Client: How does a binder grip a site where acidic side chains surround an exposed aromatic ring, beside a loop that offers little but backbone and small residues? The target is a heme NO-binding domain-containing protein from Campylobacterales.

Target sequence: MRGVIFTELFELIEDKFGFEMLDDIIVAAALPNDGAYAATGSYPFPELLSIVQQLHLHTQLPIETLLEVFGEYLFSRLLAHHPQFGDTDQLLDFLENVETYIHIEVKKLYPDAELPQFKIVSKDAQRFTFYYVCSKQLHHLAKGLITGASKHFHEPVEIAMTPQEDKSVLFVVTLA

Starting 73-residue minibinder: MSFLSRFDSPYFRALLRRFGIVDERMARAARRAVEKELRELERRGIRLNGDRYRRLQQIFLLRFKDRNELRLV

This is the structural model for those sequences.
Amino acid sequence: MRGVIFTELFELIEDKFGFEMLDDIIVAAALPNDGAYAATGSYPFPELLSIVQQLHLHTQLPIETLLEVFGEYLFSRLLAHHPQFGDTDQLLDFLENVETYIHIEVKKLYPDAELPQFKIVSKDAQRFTFYYVCSKQLHHLAKGLITGASKHFHEPVEIAMTPQEDKSVLFVVTLA
Amino acid sequence: MSFLSRFDSPYFRALLRRFGIVDERMARAARRAVEKELRELERRGIRLNGDRYRRLQQIFLLRFKDRNELRLV
């Protein structure tokens, strides 16, 4: 898990809940590095789960909701730092570019990166259907990212997620 | 007075080495940035006890380093 995921999560927690909440969560999560994440570093995925679990315990918000809020935040941060990713004209073309372009570019820079796979089923002018394949069960984060993109393009969507027996998740993204 | 002693500590010097900040101009900039963050928290009424102080020195030093060397993904 890349360090920028952790530093952005900390910024979100501080922004939404204040500094003392962030500090309490860092202490309660018992992180090996005491919350000292470098954005370019690589860190164990269970440390992310520990932070989200403590945030759940401190706020009483469902973990799924916290992941969706975080995903939406991450999208806005991605565009602030990489405006070129917003150069596509339409949401569904952008989503197709994630698998066919953005993941390829990330792999060139970080060959050991663990990225989710989008197994595209179909795409038309109103609907994009794909399987989300990720061993870390982060489909609520992916929904949040798509929601963030939907708002950026001003294209409201309905997002249906259907878990599969092989632990993939079928996404159906439909323009409203 | 205490400003310089807080950031000349063996602990903070070890953090600079650990995070690869060996240039003296960069090290001075890092000390200034970390102190600015800590002073802001103190002005907001946040108490900086020993453990919190050490933890925040690491976190804010990494924020400084990320801002100067960050390539977002």
């Amino acid at each position: 898990m890349r360090g920028v995921i952790f530093t952005e999560l900390f910024e979100l927690i501080e922004d939404k809940f204040g500094f003392e909440m962030l500090d309490d969560i860092i202490v309660a999560a018992a992180l090996p590095n005491d919350g000292a994440y470098a954005a370019t570093g690589s860190y164990p995925f269970p440390e992310l789960l520990s932070i989200v679990q403590q945030l759940h315990l401190h706020t009483q918000l469902p973990i799924e909701t916290l992941l969706e809020v975080f995903g939406e935040y991450l999208f806005s941060r991605l565009l602030a730092h990489h405006p070129q990713f917003g150069d596509t004209d339409q949401l569904l073309d952008f989503l197709e570019n994630v698998e066919t372009y953005i993941h390829i570019e990330v792999k060139k820079l970080y060959p050991d990166a663990e990225l989710p796979q989008f197994k595209i089923v179909s795409k038309d002018a109103q609907r994009f259907t794909f399987y989300y394949v990720c061993s870390k069960q982060l489909h609520h984060l992916a929904k949040g990212l798509i929601t963030g993109a939907s708002k950026h393009f001003h294209e409201p969507v309905e997002i249906a997620m259907t878990p599969q027996e092989d632990k993939s998740v079928l996404f159906v993204v439909t323009l409203a | 007075m205490s400003f310089l002693s807080r950031f000349d500590s063996p602990y903070f010097r070890a953090l600079l080495r650990r995070f690869g900040i060996v240039d003296e101009r960069m090290a001075r900039a890092a000390r200034r940035a970390v102190e600015k963050e800590l002073r802001e928290l103190e002005r907001r009424g946040i108490r900086l006890n020993g453990d919190r102080y050490r933890r925040l020195q690491q976190i804010f030093l990494l924020r400084f380093k990320d801002r100067n060397e960050l390539r977002l993904v």

Consultant: Every structure and change in binding here is a prediction, not a measurement. Initially, binder Leu41, Ile46 and Leu56 cover target Phe19. On the binder's third helix, Arg52 and Arg55 pair with target Asp23, and Arg63 with Glu14. Binder Gln58, Ile59, Leu62 and Asp66 lie along the target loop from Gly35 to Ala39.

Client: All my replacements are in the binder. What happens with Tyr11 to Phe and Gln58 to Arg?

Consultant: Predicted binding is roughly unchanged, so the starting design remains the baseline. Position 11 has no steady contact either way, and Arg58 rests on target Ala36 as glutamine does, its charge finding no partner.

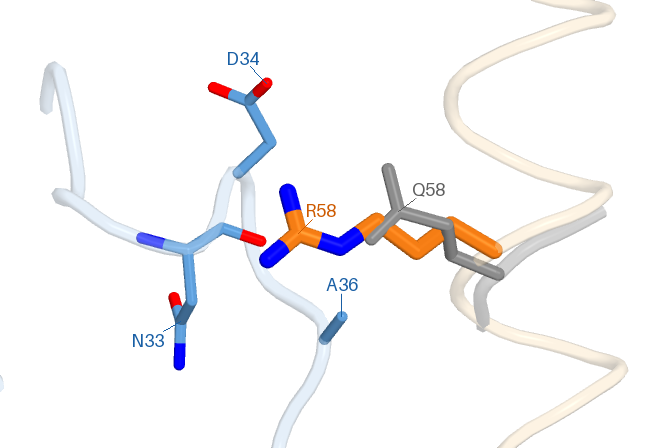
Gln58 to Arg near target Asp34 and Ala36, with the old side chain gray, the new one orange and target residues blue. In every panel, a dashed line is a polar contact in that particular model; the description keeps to bonds found in a majority of the models.

Client: If built, would Phe60 to Tyr beat the baseline?

Consultant: Probably not; they are predicted to be even. Phenylalanine has no steady contact, while tyrosine's hydroxyl hydrogen-bonds to target Glu14. Binder Ile59 meanwhile leaves Gly35, so gains and losses may cancel.

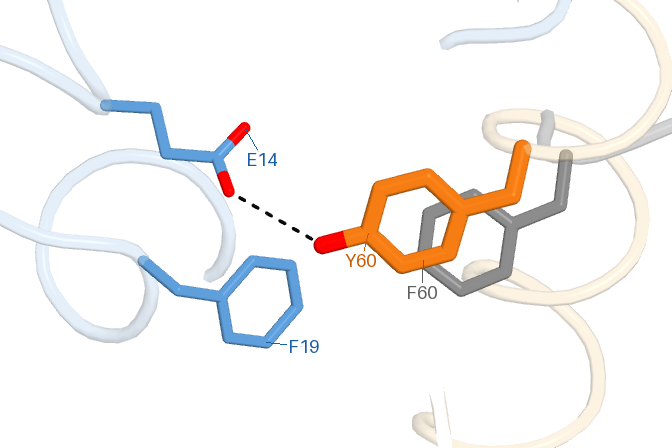
Phe60 to Tyr beside target Glu14 and Phe19.

Client: Would Ile46 to Val with Phe60 to Glu outcompete the baseline?

Consultant: Yes, by prediction, and this mutant becomes the baseline. Loop residue 46 moves from target Phe19 to Glu20, and binder Arg52 adds salt bridges to Glu20 and Asp24. These may outweigh placing Glu60 near the like charge of target Glu14, though neither replacement can be credited alone.

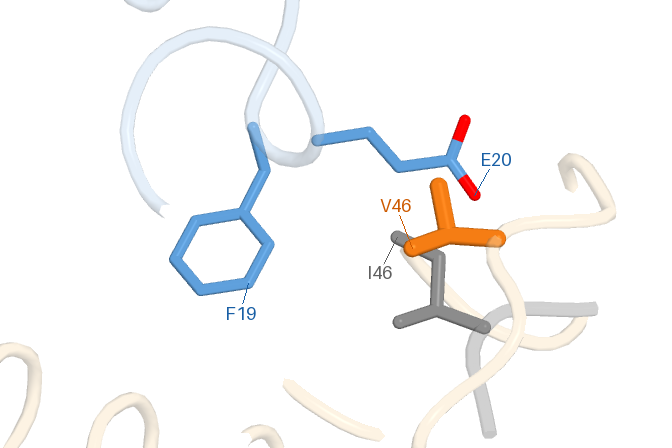
Ile46 to Val beside target Phe19 and Glu20.

Client: Does Asp66 to Glu compromise recognition?

Consultant: Yes, in the model. The longer acid keeps the hydrogen bond to target Ala39's backbone and reaches Thr40, but binder Arg63 loses its salt bridge to Glu14. The extra reach may pull the helix out of register.

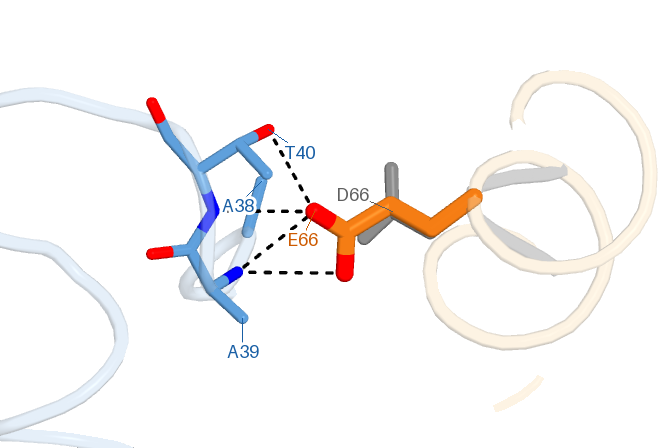
Asp66 to Glu near target Ala38, Ala39 and Thr40, with the old binder laid onto the new pose.

Client: What happens with Arg55 to Gln and Ile59 to Trp?

Consultant: Predicted binding gets far weaker, and no reliable complex emerges. Glutamine cannot keep arginine's salt bridge to target Asp23, and tryptophan may be too bulky where isoleucine only grazes Phe19, Ile26 and Gly35. Either could be responsible.

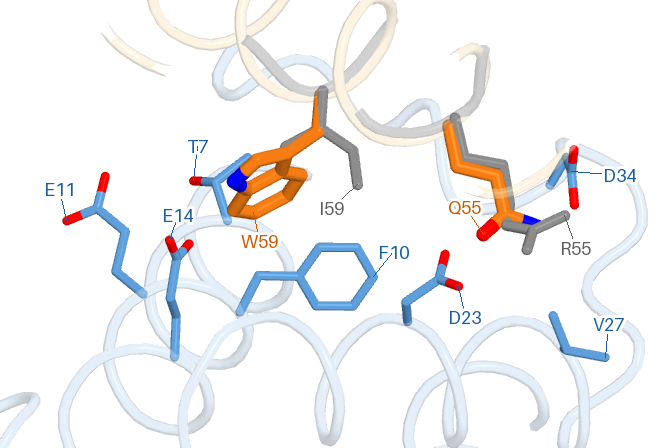
Arg55 to Gln and Ile59 to Trp, laid onto the earlier pose, near target Glu14, Asp23 and Asp34.

Client: Would an Arg63 to Lys mutant beat the baseline?

Consultant: Probably not; it is expected to fall short. Lysine still pairs with target Glu14, so the contacts don't explain the loss. Arginine's broader, multi-donor head may suit this spot better.

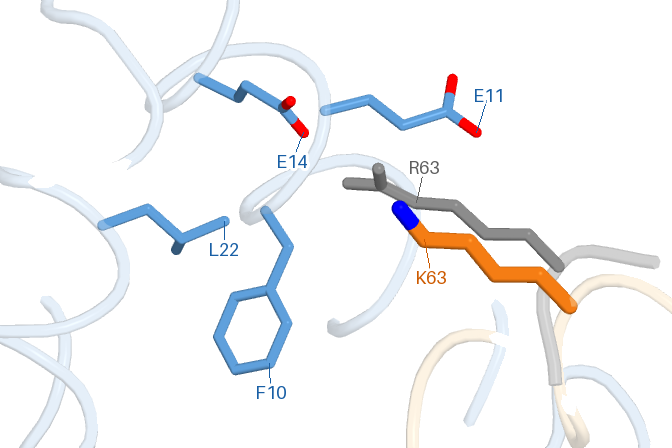
Arg63 to Lys beside target Glu11 and Glu14.

Client: Would Gln58 to Lys with Leu62 to Trp outcompete the baseline?

Consultant: No, it is predicted to lose badly, with no dependable placement. In the baseline, Gln58 hydrogen-bonds to target Asp34's backbone and Leu62 fits against Ala36 and Ala38. That shallow surface may not accommodate tryptophan, but lysine could share the blame.

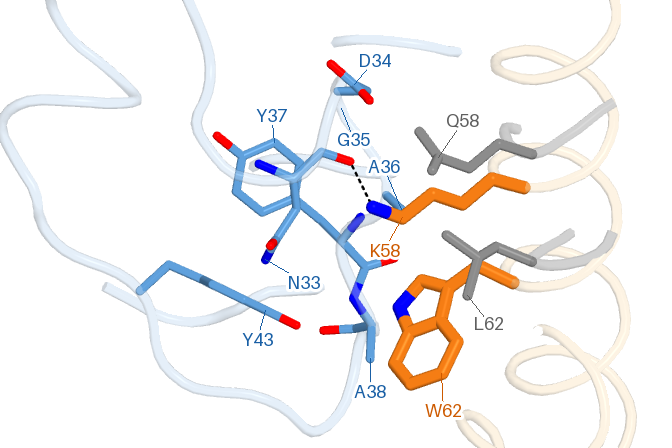
Leu62 to Trp and Gln58 to Lys along the target loop from Asn33 to Ala38.

Client: Does Leu56 to Ala compromise recognition?

Consultant: No, predicted recognition improves, making this the baseline. Alanine still touches target Phe19, and binder Leu48 and Ile59 now settle against the ring too. The smaller side chain apparently lets its neighbors close in.

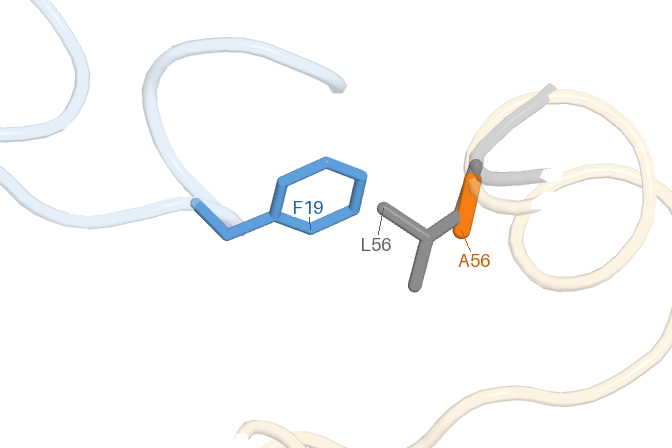
Leu56 to Ala beside target Phe19.

Client: What happens with Gln58 to Met and Glu60 to Tyr?

Consultant: Predicted binding improves, and both carry forward. Methionine trades the backbone hydrogen bond for packing on target Gly35 and Ala36. Tyrosine removes the like-charge pairing with Glu14, hydrogen-bonds to it instead, and leans on Phe19. Binder Arg55 also gains Ile26, and Arg67 pairs with Glu11. The replacements' separate shares are unknown.

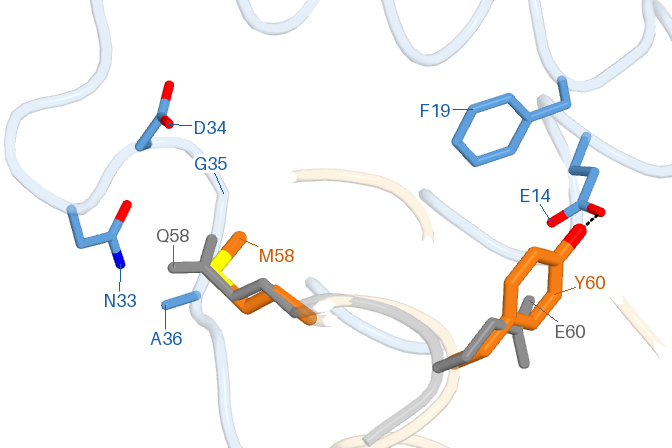
Gln58 to Met and Glu60 to Tyr with target Glu14, Phe19, Gly35 and Ala36.

Client: Would a mutant with Arg47 to Glu and Arg55 to Asn beat the baseline?

Consultant: Probably not; the prediction puts it behind. Loop position 47 only brushes target Glu20 either way. The likelier cost is at 55, where salt bridges to Asp23 and Asp34 and packing on Ile26 shrink to a hydrogen bond with Asp23.

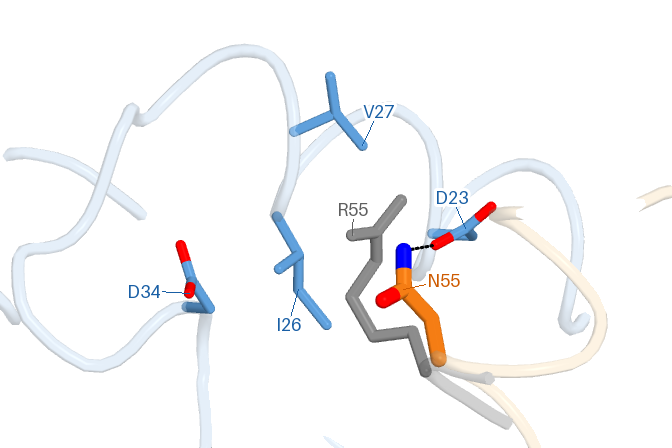
Arg55 to Asn near target Asp23, Ile26 and Asp34.

Client: Would Arg63 to His outcompete the baseline?

Consultant: No, it loses heavily in the model. Arginine lies against target Glu11 and pairs with Glu14, whereas histidine, shorter and mostly neutral, scarcely reaches Glu11. Binder Arg67's salt bridge to Glu11 goes too.

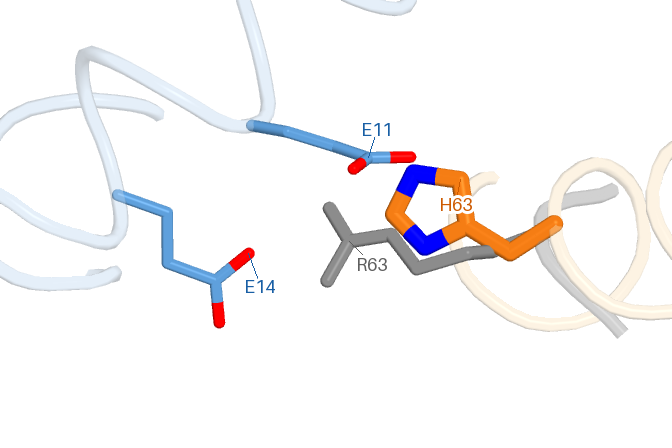
Arg63 to His beside target Glu11 and Glu14.

Client: Does Arg55 to Lys with Leu72 to Asp compromise recognition?

Consultant: Yes, predicted recognition suffers. Lysine keeps the contacts with target Asp23, Asp34 and Ile26, while tail residue 72 loses only a faint touch on Arg2. The contacts leave the cause unclear.

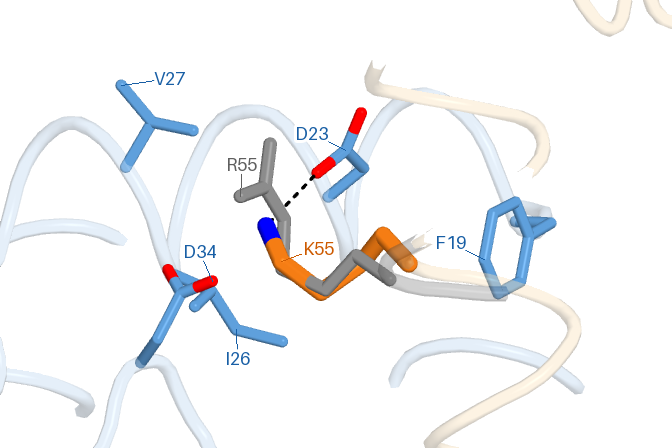
Arg55 to Lys near target Asp23, Ile26 and Asp34.

Client: What happens with Met58 to Gln and Tyr60 to Phe?

Consultant: Predicted binding weakens. Glutamine regains target Asp34's backbone but leaves Gly35, and phenylalanine keeps Phe19 but loses Glu14. Since adding that hydroxyl made little difference earlier, methionine may matter more, though the background differs.

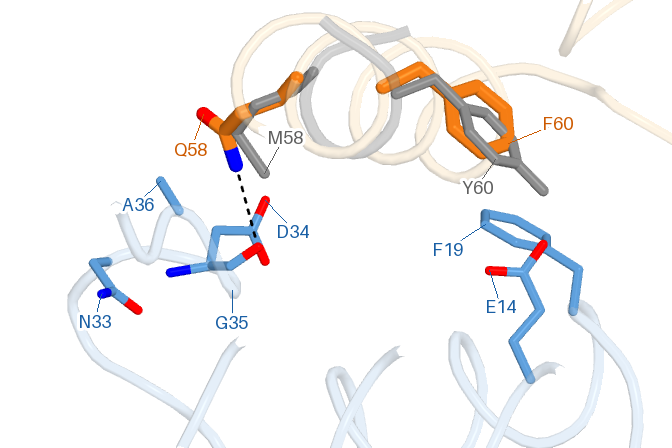
Met58 to Gln and Tyr60 to Phe with target Glu14, Phe19, Asp34 and Gly35.

Client: Would a Glu69 to Ala mutant beat the baseline?

Consultant: Probably not; they come out even in the model, so the baseline stays. Neither side chain at this tail position steadily touches the target.

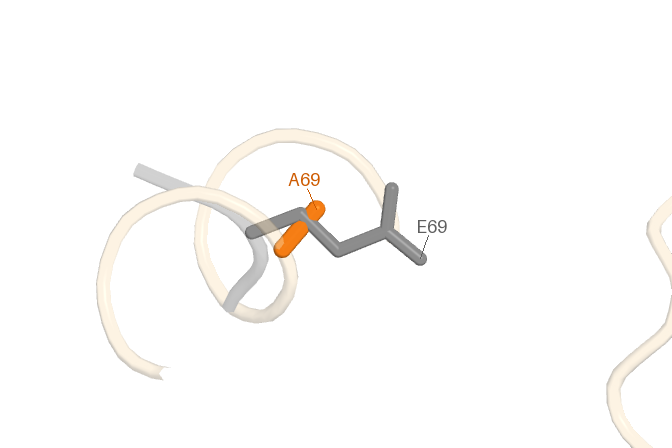
Glu69 to Ala, with no target residue close enough to be drawn.

Client: Would Arg55 to Lys with Leu70 to Gln outcompete the baseline?

Consultant: No, it is expected to lose by a wide margin. The binder shifts, Lys55 keeps its salt bridges but leaves target Ile26, and residue 70 loses its light touch on His81. The earlier Lys55 mutant suffers less, suggesting Leu70 matters more than its contact implies.

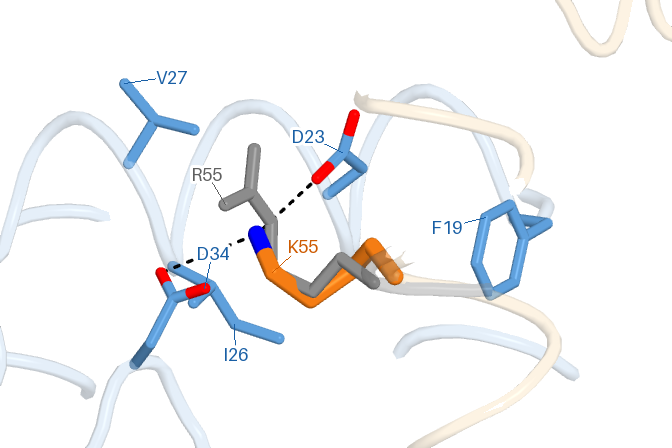
Arg55 to Lys with target Phe19, Asp23, Ile26 and Asp34.

Client: Does Tyr60 to Asp compromise recognition?

Consultant: Yes, severely, by prediction. The contacts with target Glu14 and Phe19 vanish, and binder Arg63 and Arg67 lose Glu11. Glutamate was tolerated here earlier, so charge alone is an unlikely explanation; aspartate's shortness and poor fit in helices may contribute.

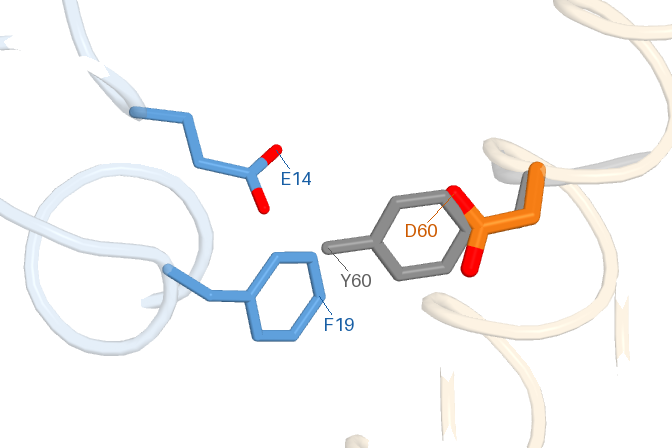
Tyr60 to Asp beside target Glu14 and Phe19.

Client: What happens with Arg55 to His and Ala56 to Leu?

Consultant: Predicted binding gets far weaker, with no trustworthy pose. Histidine is poorly suited to bridging target Asp23 and Asp34, and leucine restores bulk against Phe19. Since Leu56 allowed a pose earlier, histidine is the likelier disruption.

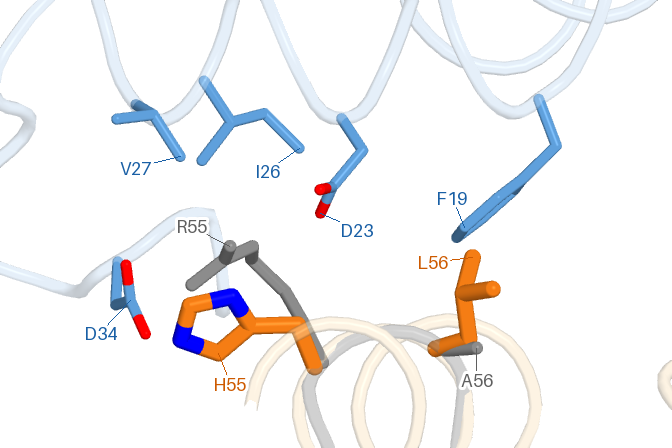
Arg55 to His and Ala56 to Leu, laid onto the earlier pose, near target Phe19, Asp23 and Asp34.

Client: Would a mutant with Met58 to Lys and Val73 to His beat the baseline?

Consultant: Probably not; it is predicted to fall short. Lysine gains a salt bridge to target Asp34 but leaves Gly35, and the binder's terminal residue loses Val4. The new charge pair seemingly cannot repay the lost packing.

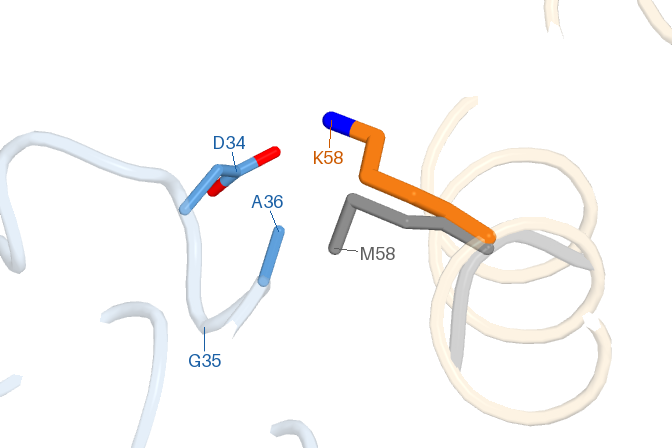
Met58 to Lys beside target Asp34, Gly35 and Ala36.

Client: Which design is best overall?

Consultant: The one carrying Ile46 to Val, Leu56 to Ala, Gln58 to Met and Phe60 to Tyr. It is predicted to bind far better than the start, with a confidently modelled interface.

Final sequence: MSFLSRFDSPYFRALLRRFGIVDERMARAARRAVEKELRELERRGVRLNGDRYRRAQMIYLLRFKDRNELRLV

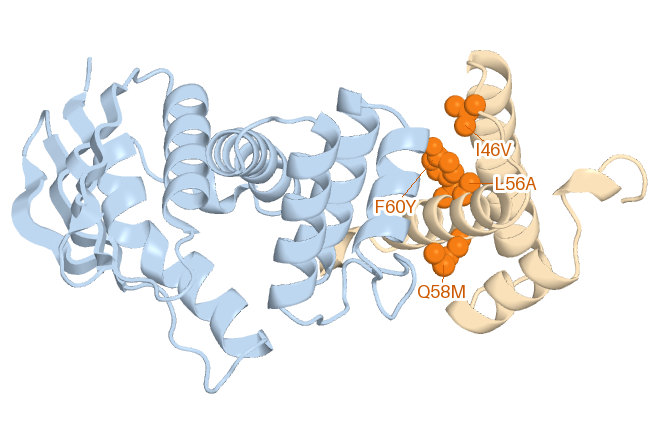
The final complex, with the target pale blue, the binder pale orange and side chains that differ from the start as orange spheres.

Client: So what does this target want from a binder?

Consultant: The predictions favor arginines facing its acids: binder Arg52 at Glu20, Asp23 and Asp24, Arg55 between Asp23 and Asp34, Arg63 at Glu14, and Arg67 at Glu11. Around target Phe19 they favor a small Ala56 among Leu41, Leu48 and Ile59, with Tyr60 also reaching Glu14. Along the target's loop they favor nonpolar Met58 and Leu62, and the short Asp66 at Ala39's backbone.

They disfavor lysine or histidine at 63, aspartate at 60 and glutamate at 66. On the weaker evidence of paired replacements, they also argue against giving up Arg55, putting tryptophan at 59 or 62, or making the tail's Leu70, Leu72 and Val73 polar.